How does a small helical protein grip a surface where greasy and aromatic side chains lie among charges and exposed backbone? It has to cover the nonpolar parts without stripping water from polar groups that then find no partner. That is the problem posed by our target, a DUF4440 domain-containing protein, at a site built from helix, strands and loops.

The target sequence: MSIIFDFFFRKTEKDFVHFREKPASADEREIAAIIGEFTRDANSPPHDHAHDYFTTDARIRSIALGEASHTPEEVHALKRRLNISFGDMFLDDALISVDTNGTEAHVSGALTWGSGAFKKTSGRVFHLVRSERWRISAVDWYAL

The starting design, a 67-residue minibinder: DDEEILDDLGDLIEIILAQLPRSDDDEEIIDSAVPSAPPEERRRVKRIVKKIIREVREVRREFREKN

The predicted pose of the binder on its target:
Amino acid sequence: MSIIFDFFFRKTEKDFVHFREKPASADEREIAAIIGEFTRDANSPPHDHAHDYFTTDARIRSIALGEASHTPEEVHALKRRLNISFGDMFLDDALISVDTNGTEAHVSGALTWGSGAFKKTSGRVFHLVRSERWRISAVDWYAL
Amino acid sequence: DDEEILDDLGDLIEIILAQLPRSDDDEEIIDSAVPSAPPEERRRVKRIVKKIIREVREVRREFREKN
């Protein structure tokens, strides 16, 4: 059972996210699926952005580089203008934490991005909030 | 093959996005973004990073104009 579940789960969001612990609660499973969508989109060719897994005001925050911030829309626009795949994005050792009220959560992990000589690993904390569903409200980026 | 290298530069775009508002010195941004690599490869990557910096500036100008 566990081996079959791990195989199936790994196949569906496979190569891009590895969780330190299997998501157990309904909230954790929804959050894991959202992180999976984000990473699959990041590893896909650019196209119209139709996903609502970000909140409208979501920010990507660079803690390591002086707390500059930017938006997922800026990254998407650059992806289209440059017509590039950003290389493979992998999130390892991902750990989901849901607050006691079930309204806020975060996912921490080690994100490796790029390929070849330009592959780098950095820390990420995804902040999520829940309204009718979970959505990413911020992503913190820091050096490891 | 500049297109092939662009496919490899995923992490560099976030570095450039973070650095660009804080520095007008393109070489400083390039030095922060480019990993240590053989000299020939570094020169190629620097050309690509300069292109990316220009595109980031264009996107940010367009977003500011839209409010």

Every structure and every change in binding here is a computed prediction rather than a measurement. Each variant is made from the working design, the best so far, and compared with it. Substitutions always belong to the binder.

Q: True or false: L17H, in helix 1, strengthens binding to the target.

A: False; predicted binding gets weaker. A greasy leucine becomes a more polar histidine, but neither this variant nor the starting design can be placed reliably on the target, so there are no contacts to explain the loss.

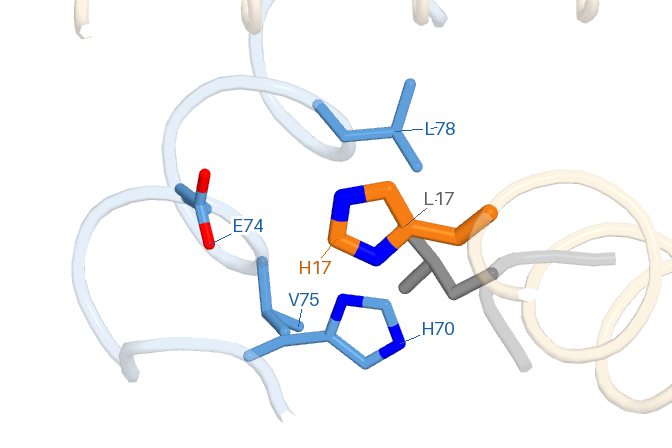
L17H with target H70, E74, V75 and L78; in close-ups the old side chain is gray, the new one orange and the target's residues blue. The close-ups each come from a single predicted structure, whose polar contacts are dashed; the description keeps to bonds found in a majority of the models.

Q: Suppose we introduce D8M and A18D in helix 1, with E58A in helix 3. What happens to binding?

A: Predicted binding decreases. Two acids are removed and another appears elsewhere. The binder's placement is still uncertain, and we cannot separate the three effects.

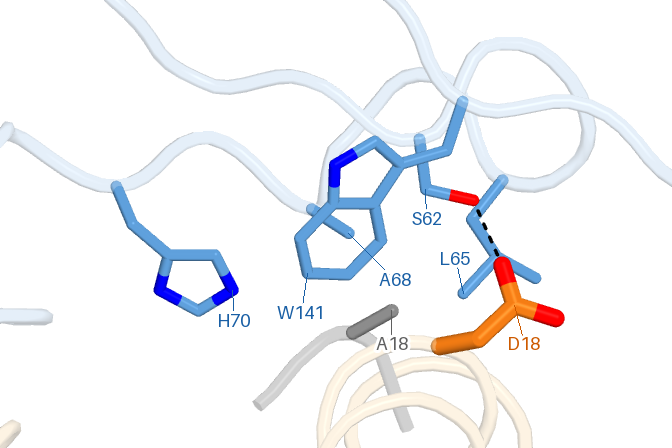
A18D with target S62, L65, A68, H70 and W141.

Q: Can E14Y, L17F and E55Y together be regarded as beneficial for engaging the target?

A: No, they are predicted to be detrimental. Aromatic rings can bury a lot of surface, but adding them to helices 1 and 3 produces no dependable binding arrangement here.

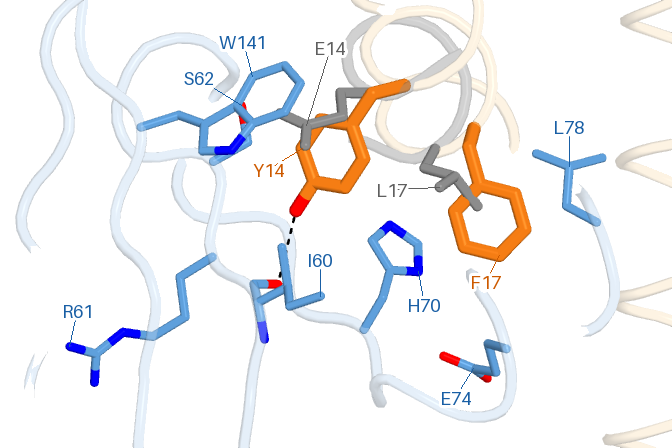
E14Y and L17F with target residues including H70, E74, L78 and W141.

Q: Tell me whether the I15E variant gains or loses affinity.

A: It loses predicted affinity. A hydrophobic side chain on helix 1 becomes an acid, and without a trustworthy complex we cannot say whether that charge finds a partner.

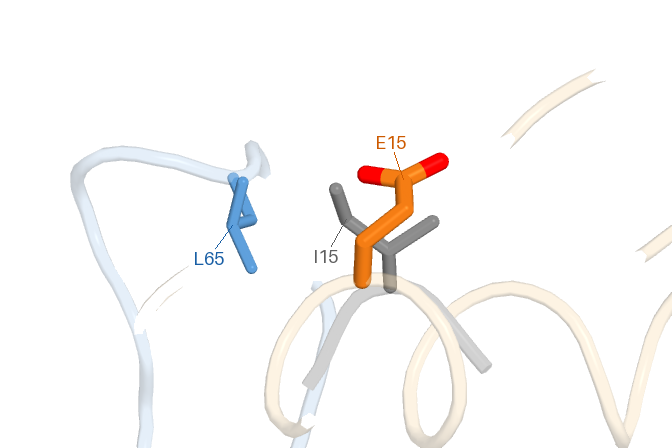
I15E with target L65, the old binder laid onto the new pose.

Q: True or false: A33G, in helix 2, strengthens binding.

A: False; computed binding weakens. Glycine tends to loosen helices, which may matter, though again no reliable contacts are available. The starting sequence remains the working design.

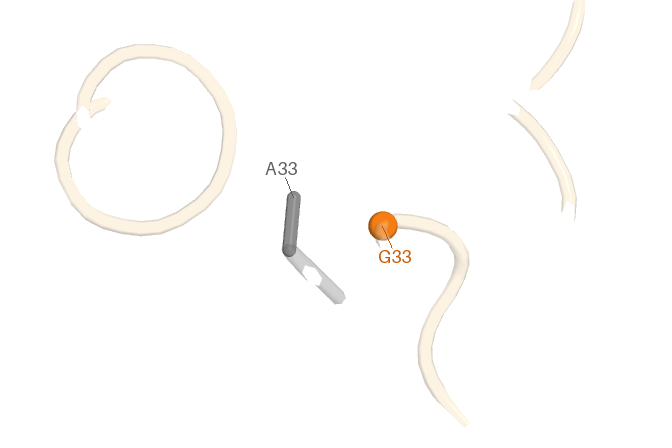
A33G, with no target residue close enough to be drawn.

Q: What happens to binding if we introduce D8M, D11A and L12Q, all in helix 1?

A: Predicted binding increases greatly, and the binder now takes a definite position. Its M8 rests against target F118, while A11 fits against target W113 and K120. Binder Q12 also touches that phenylalanine and forms a hydrogen bond to its backbone.

Removing two acids plausibly lets the helix lie against the aromatic rings without burying charge, and glutamine may help fix its position. No single substitution can take the credit; D8M has already appeared in a losing combination. All three enter the working design.

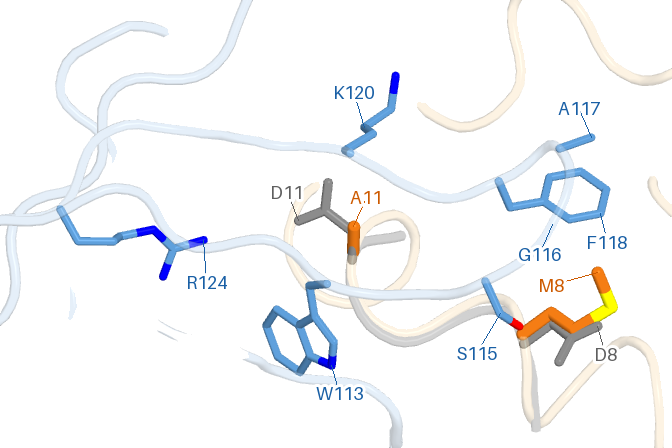
D8M and D11A with target residues including W113, F118 and K120.

Q: Can L6K, M8D and R22K, along helix 1, be regarded as beneficial?

A: No, the prediction is that they are detrimental. Binder L6 lies against target I84, whereas K6 finds no lasting partner. Position 8 leaves target F118 for G87. Binder K22 touches target L65 and A68 but lacks arginine's hydrogen bond to the L65 backbone. Giving up either hydrophobic contact, or that bond, could account for the decline.

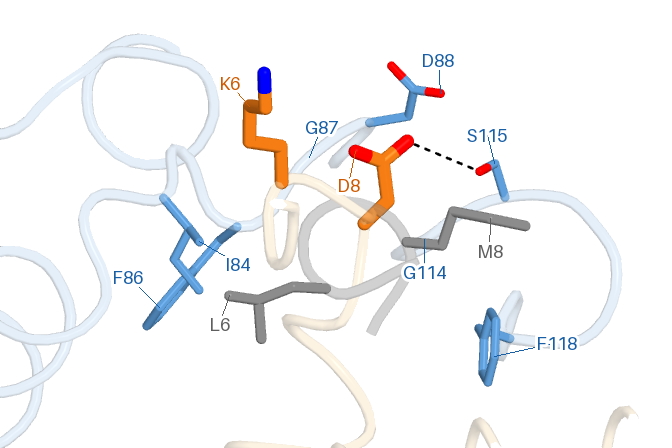
M8D and L6K with target residues including I84, G87 and F118.

Q: Tell me whether L17H, made on this working design, gains or loses affinity.

A: Neither; predicted affinity is essentially unchanged. Histidine keeps leucine's contacts with target H70 and L78, reaches target E74 and V75, and adds hydrogen bonds to H70 and E74. Perhaps those bonds only repay the cost of taking a polar ring out of water. A substitution that hurt the starting design is neutral in this setting, and L17 stays.

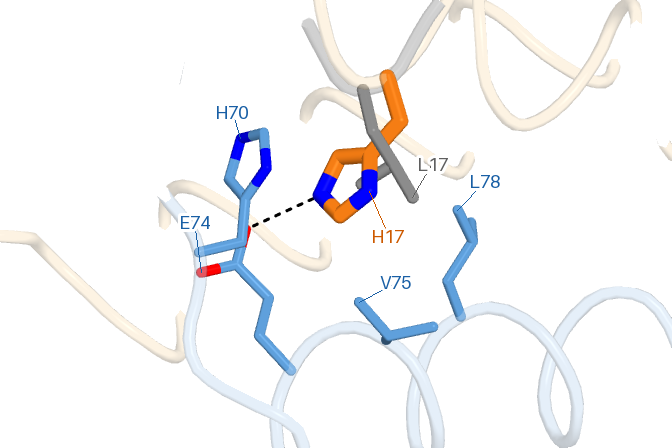
L17H with target H70, E74, V75 and L78.

Q: True or false: M8Y strengthens binding.

A: False; modelled binding gets weaker. Tyrosine sits against target S115 instead of F118, and binder P38 loses contact with target A117 and F118. Like aspartate before it, tyrosine fails to keep the phenylalanine contact, which suggests that a flexible, nonpolar chain fits this spot better. M8 stays.

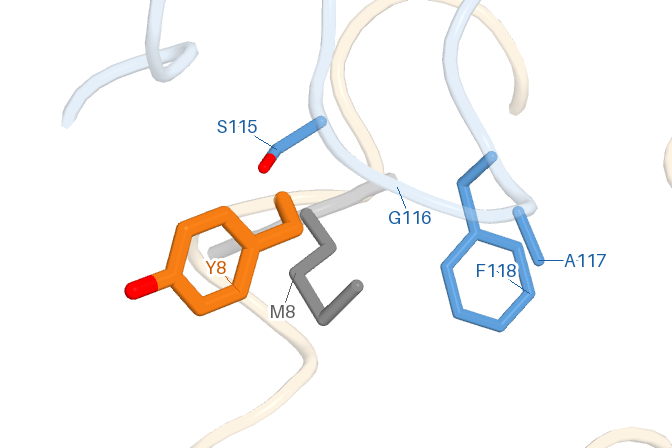
M8Y with target S115, G116, A117 and F118.

Q: Suppose we introduce A18D alone. What happens to binding?

A: Predicted binding increases. Alanine touches target L65; aspartate instead lies against target S62, A68 and S69 and forms a hydrogen bond to H70. A short acid seems well matched to this polar stretch of strand. A18D was also part of an early losing combination, so its value may depend on the helix already being seated. It joins the working design.

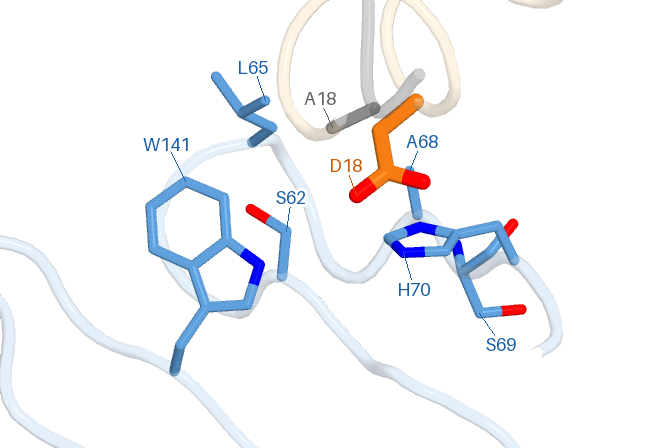
A18D with target S62, L65, A68, S69, H70 and W141.

Q: Can L9M, E14M and I15E, in helix 1, be regarded as beneficial?

A: Yes, together they are predicted to be beneficial. Binder M9 keeps leucine's contact with target F118. Position 14 gives up target H70 and a salt bridge to R124, while its methionine retains target W113 and reaches V75 and F86. Binder E15 preserves isoleucine's contacts with target L65, K120 and W141 and adds a salt bridge to the lysine.

In effect, an acid and a hydrophobic residue trade places, and each plausibly suits its new neighbors. Their separate contributions are unknown, and I15E alone hurt the starting design. All three are carried forward.

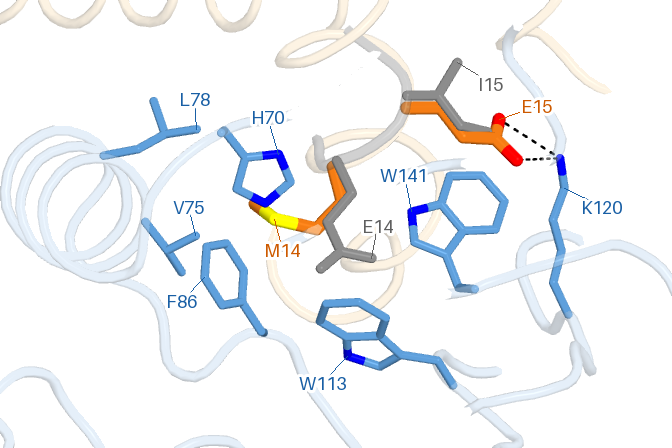
E14M and I15E with target residues including V75, F86, W113 and K120.

Q: Tell me whether the variant with L17H, R22L and P35G gains or loses affinity.

A: It loses predicted affinity. Binder H17 still touches target H70 and L78. Binder L22 contacts target L65, but its side chain cannot replace arginine's hydrogen bond, and loop residue G35 gives up proline's hold on target A117 and F118. Over in helix 3, binder R60 loses its hydrogen bond to the target S69 backbone and its salt bridge with target E74. Since L17H alone was neutral on a recent working design, the other two substitutions are the likelier causes.

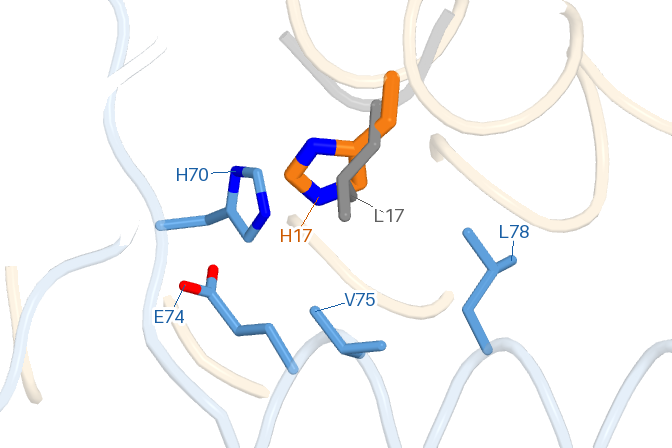
L17H with target H70, E74, V75 and L78.

Q: True or false: L17H and R22L strengthen binding when combined with R57K.

A: False; predicted binding gets much weaker. Binder H17 gains a hydrogen bond to target E74, but L22 only grazes target L65 and G66, and binder R60 again lets go of target S69 and E74. Position 57, in helix 3, has no persistent target contact as either arginine or lysine. The contacts do not clearly explain why this loss is so much larger than the previous one.

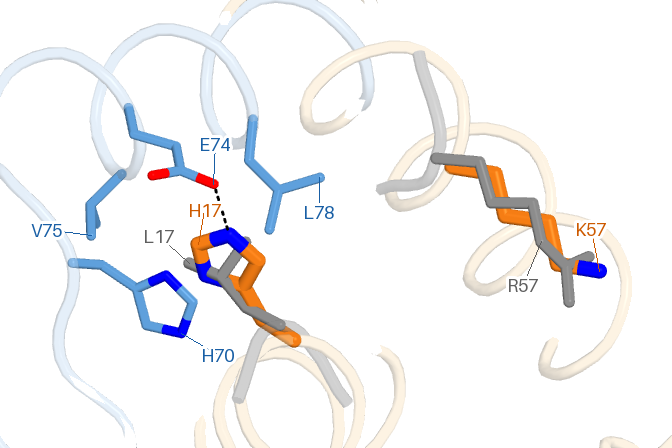
L17H and R57K with target H70, E74, V75 and L78.

Q: What happens to binding with I13V in helix 1, plus E58A and E65L in helix 3?

A: Computed binding decreases. The immediate partners are unchanged: binder V13 still meets target L78, L82 and F86, binder A58 still meets target R81, and binder position 65 makes no regular contact. Smaller side chains may fit less snugly, and alanine removes a negative charge beside an arginine. Binder R60 also loses its bond to the target S69 backbone, so several explanations remain open.

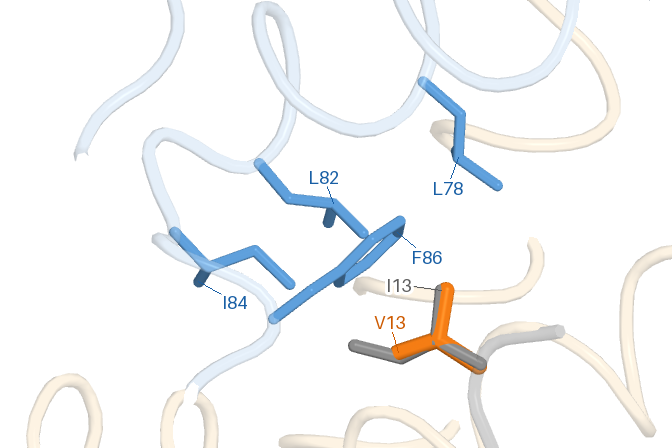
I13V with target L78, L82, I84 and F86.

Q: Can G10P, R22L and E58A be regarded as beneficial?

A: No, they are predicted to be strongly detrimental. Binder G10 only brushes target F86 and W113, whereas proline sits against the tryptophan. The hydrogen bond from position 22 to target L65 disappears, and binder A58 scarcely reaches target R81. Proline lacks the backbone NH that a helix needs and may distort helix 1, although this variant cannot separate that from the other changes.

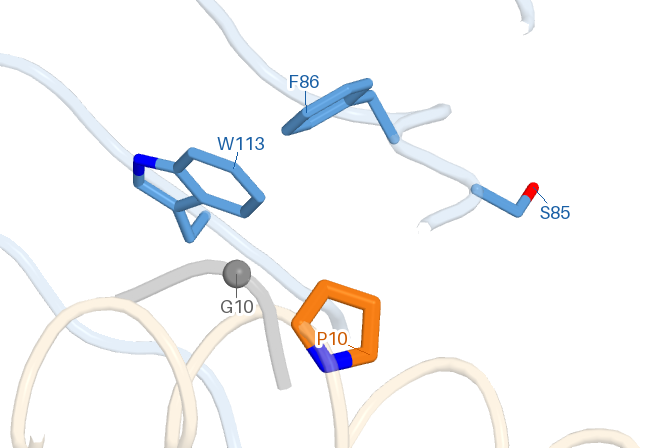
G10P with target S85, F86 and W113.

Q: Tell me whether G10P by itself gains or loses affinity.

A: It loses a great deal of predicted affinity, and the binder no longer has a reliable position on the target. Proline alone is therefore enough to do the damage. A likely reason is that it disrupts the helix carrying much of the interface, just where glycine passes close to target F86 and W113.

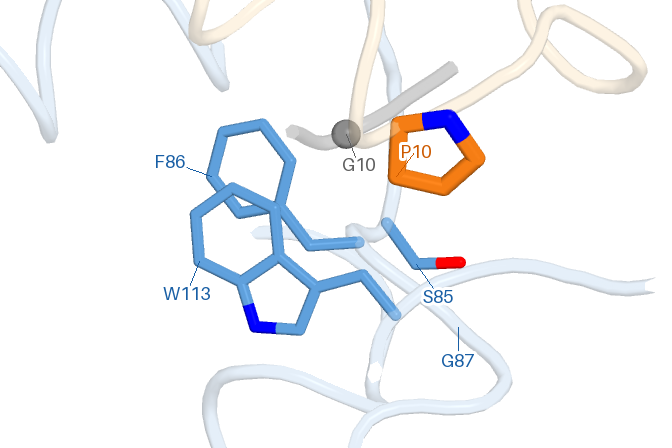
G10P with target S85, F86, G87 and W113.

Q: True or false: G10K, D18I and E58D together strengthen binding.

A: False; modelled binding is far weaker. The new contacts look attractive: binder K10 touches target S85 and F86 and bonds to the serine's backbone, while binder D58 forms a salt bridge with target R81. Yet binder I18, against target S62, H70 and W141, loses aspartate's hydrogen bond to the histidine. Binder I5, I13 and P35 also part from target F118, L78 and A117, respectively. The missing bond, or a helix shifted by the bulkier lysine, may outweigh the gains.

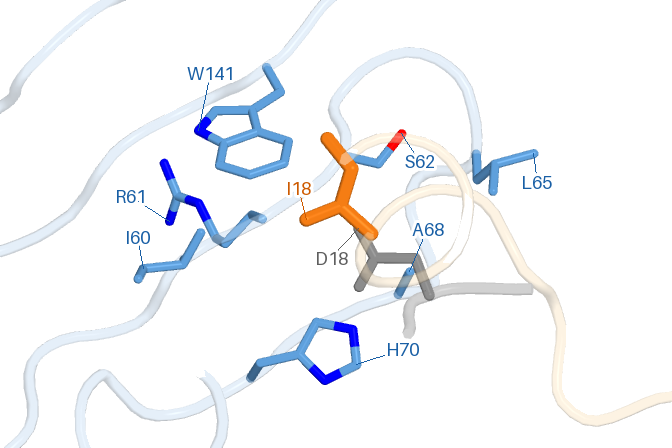
D18I with target residues including S62, A68, H70 and W141.

Q: Suppose we introduce L6K, A11M and P35L. What happens to binding?

A: Predicted binding decreases sharply. Binder K6 keeps contact with target I84 and bonds to the backbone of target L82. Binder M11 extends beyond alanine's partners, target W113 and K120, to S122 and W141, while binder L35 loses the loop's contact with target A117 and F118. Nearby, binder I13 and M14 lose target L78 and F86, respectively. Methionine may prop the helix away where alanine lets it lie close, but its effect is not isolated.

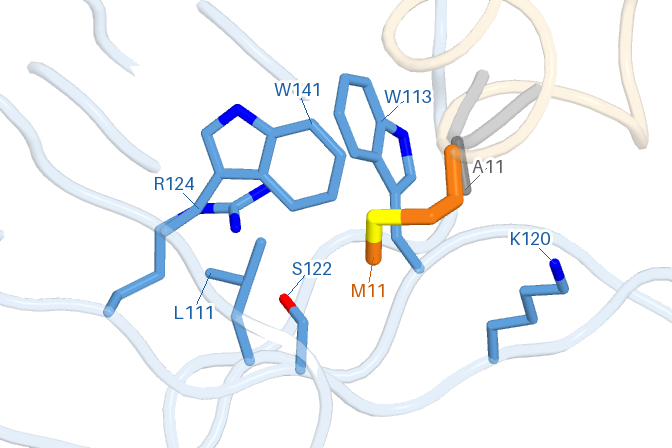
A11M with target residues including W113, K120, S122 and W141.

Q: Can I13V alone be regarded as beneficial?

A: No, it is predicted to be detrimental. Valine, one carbon smaller, keeps target L78 and L82 but loses F86. That contact survived in the earlier losing variant containing I13V, so it may not be the whole explanation. In both, binder R60 loses its bond to target S69 and its close fit against E74, suggesting that isoleucine's bulk helps seat the binder as a whole. I13 stays.

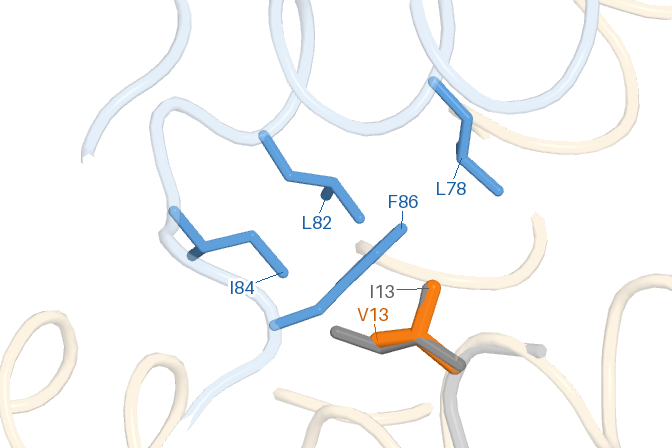
I13V with target L78, L82, I84 and F86.

The best design overall is the one reached with L9M, E14M and I15E, which also carries D8M, D11A, L12Q and A18D. It is predicted to bind far better than the start, with a confidently modelled interface.

Its sequence: DDEEILDMMGAQIMEILDQLPRSDDDEEIIDSAVPSAPPEERRRVKRIVKKIIREVREVRREFREKN

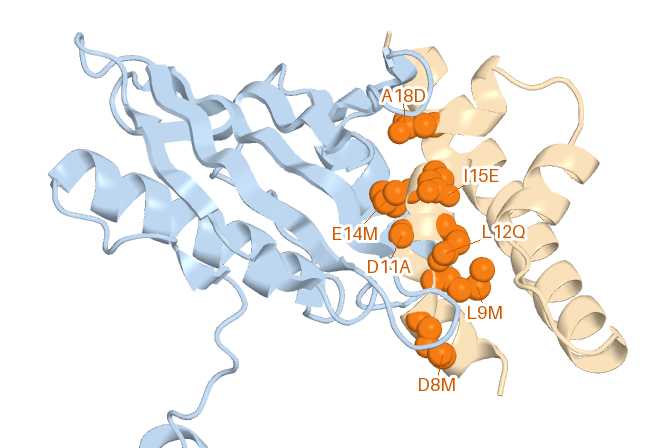
The whole final complex, with the target pale blue, the binder pale orange and side chains that differ from the start as orange spheres.

So what does this target want? The predictions favor a largely nonpolar face on helix 1. Binder I5, M8 and M9 gather around target F118, helped by P35 in the loop, and binder L6 covers target I84. Binder I13, M14 and L17 share the patch formed by target V75, L78, L82, F86 and W113. Beside that tryptophan, the favored design keeps small residues, G10 and A11.

Polar side chains are favored where they have specific partners: binder D18 with target H70, binder E15 with target K120, and binder Q12 and R22 with the backbones of target F118 and L65. Of these, only D18 has its benefit shown by a single substitution. Helix 3 lays V56, V59 and F63 along the target's helix, while its E55 and R60 form salt bridges with target R81 and E74.

The predictions argue directly against proline at binder position 10, tyrosine at 8 and valine at 13. From combined substitutions, they also caution against bulk at 10 or 11, lysine at 6, and replacing R22, P35 or E58. They give little reason to chase an extra hydrogen bond or salt bridge if the existing fit suffers for it.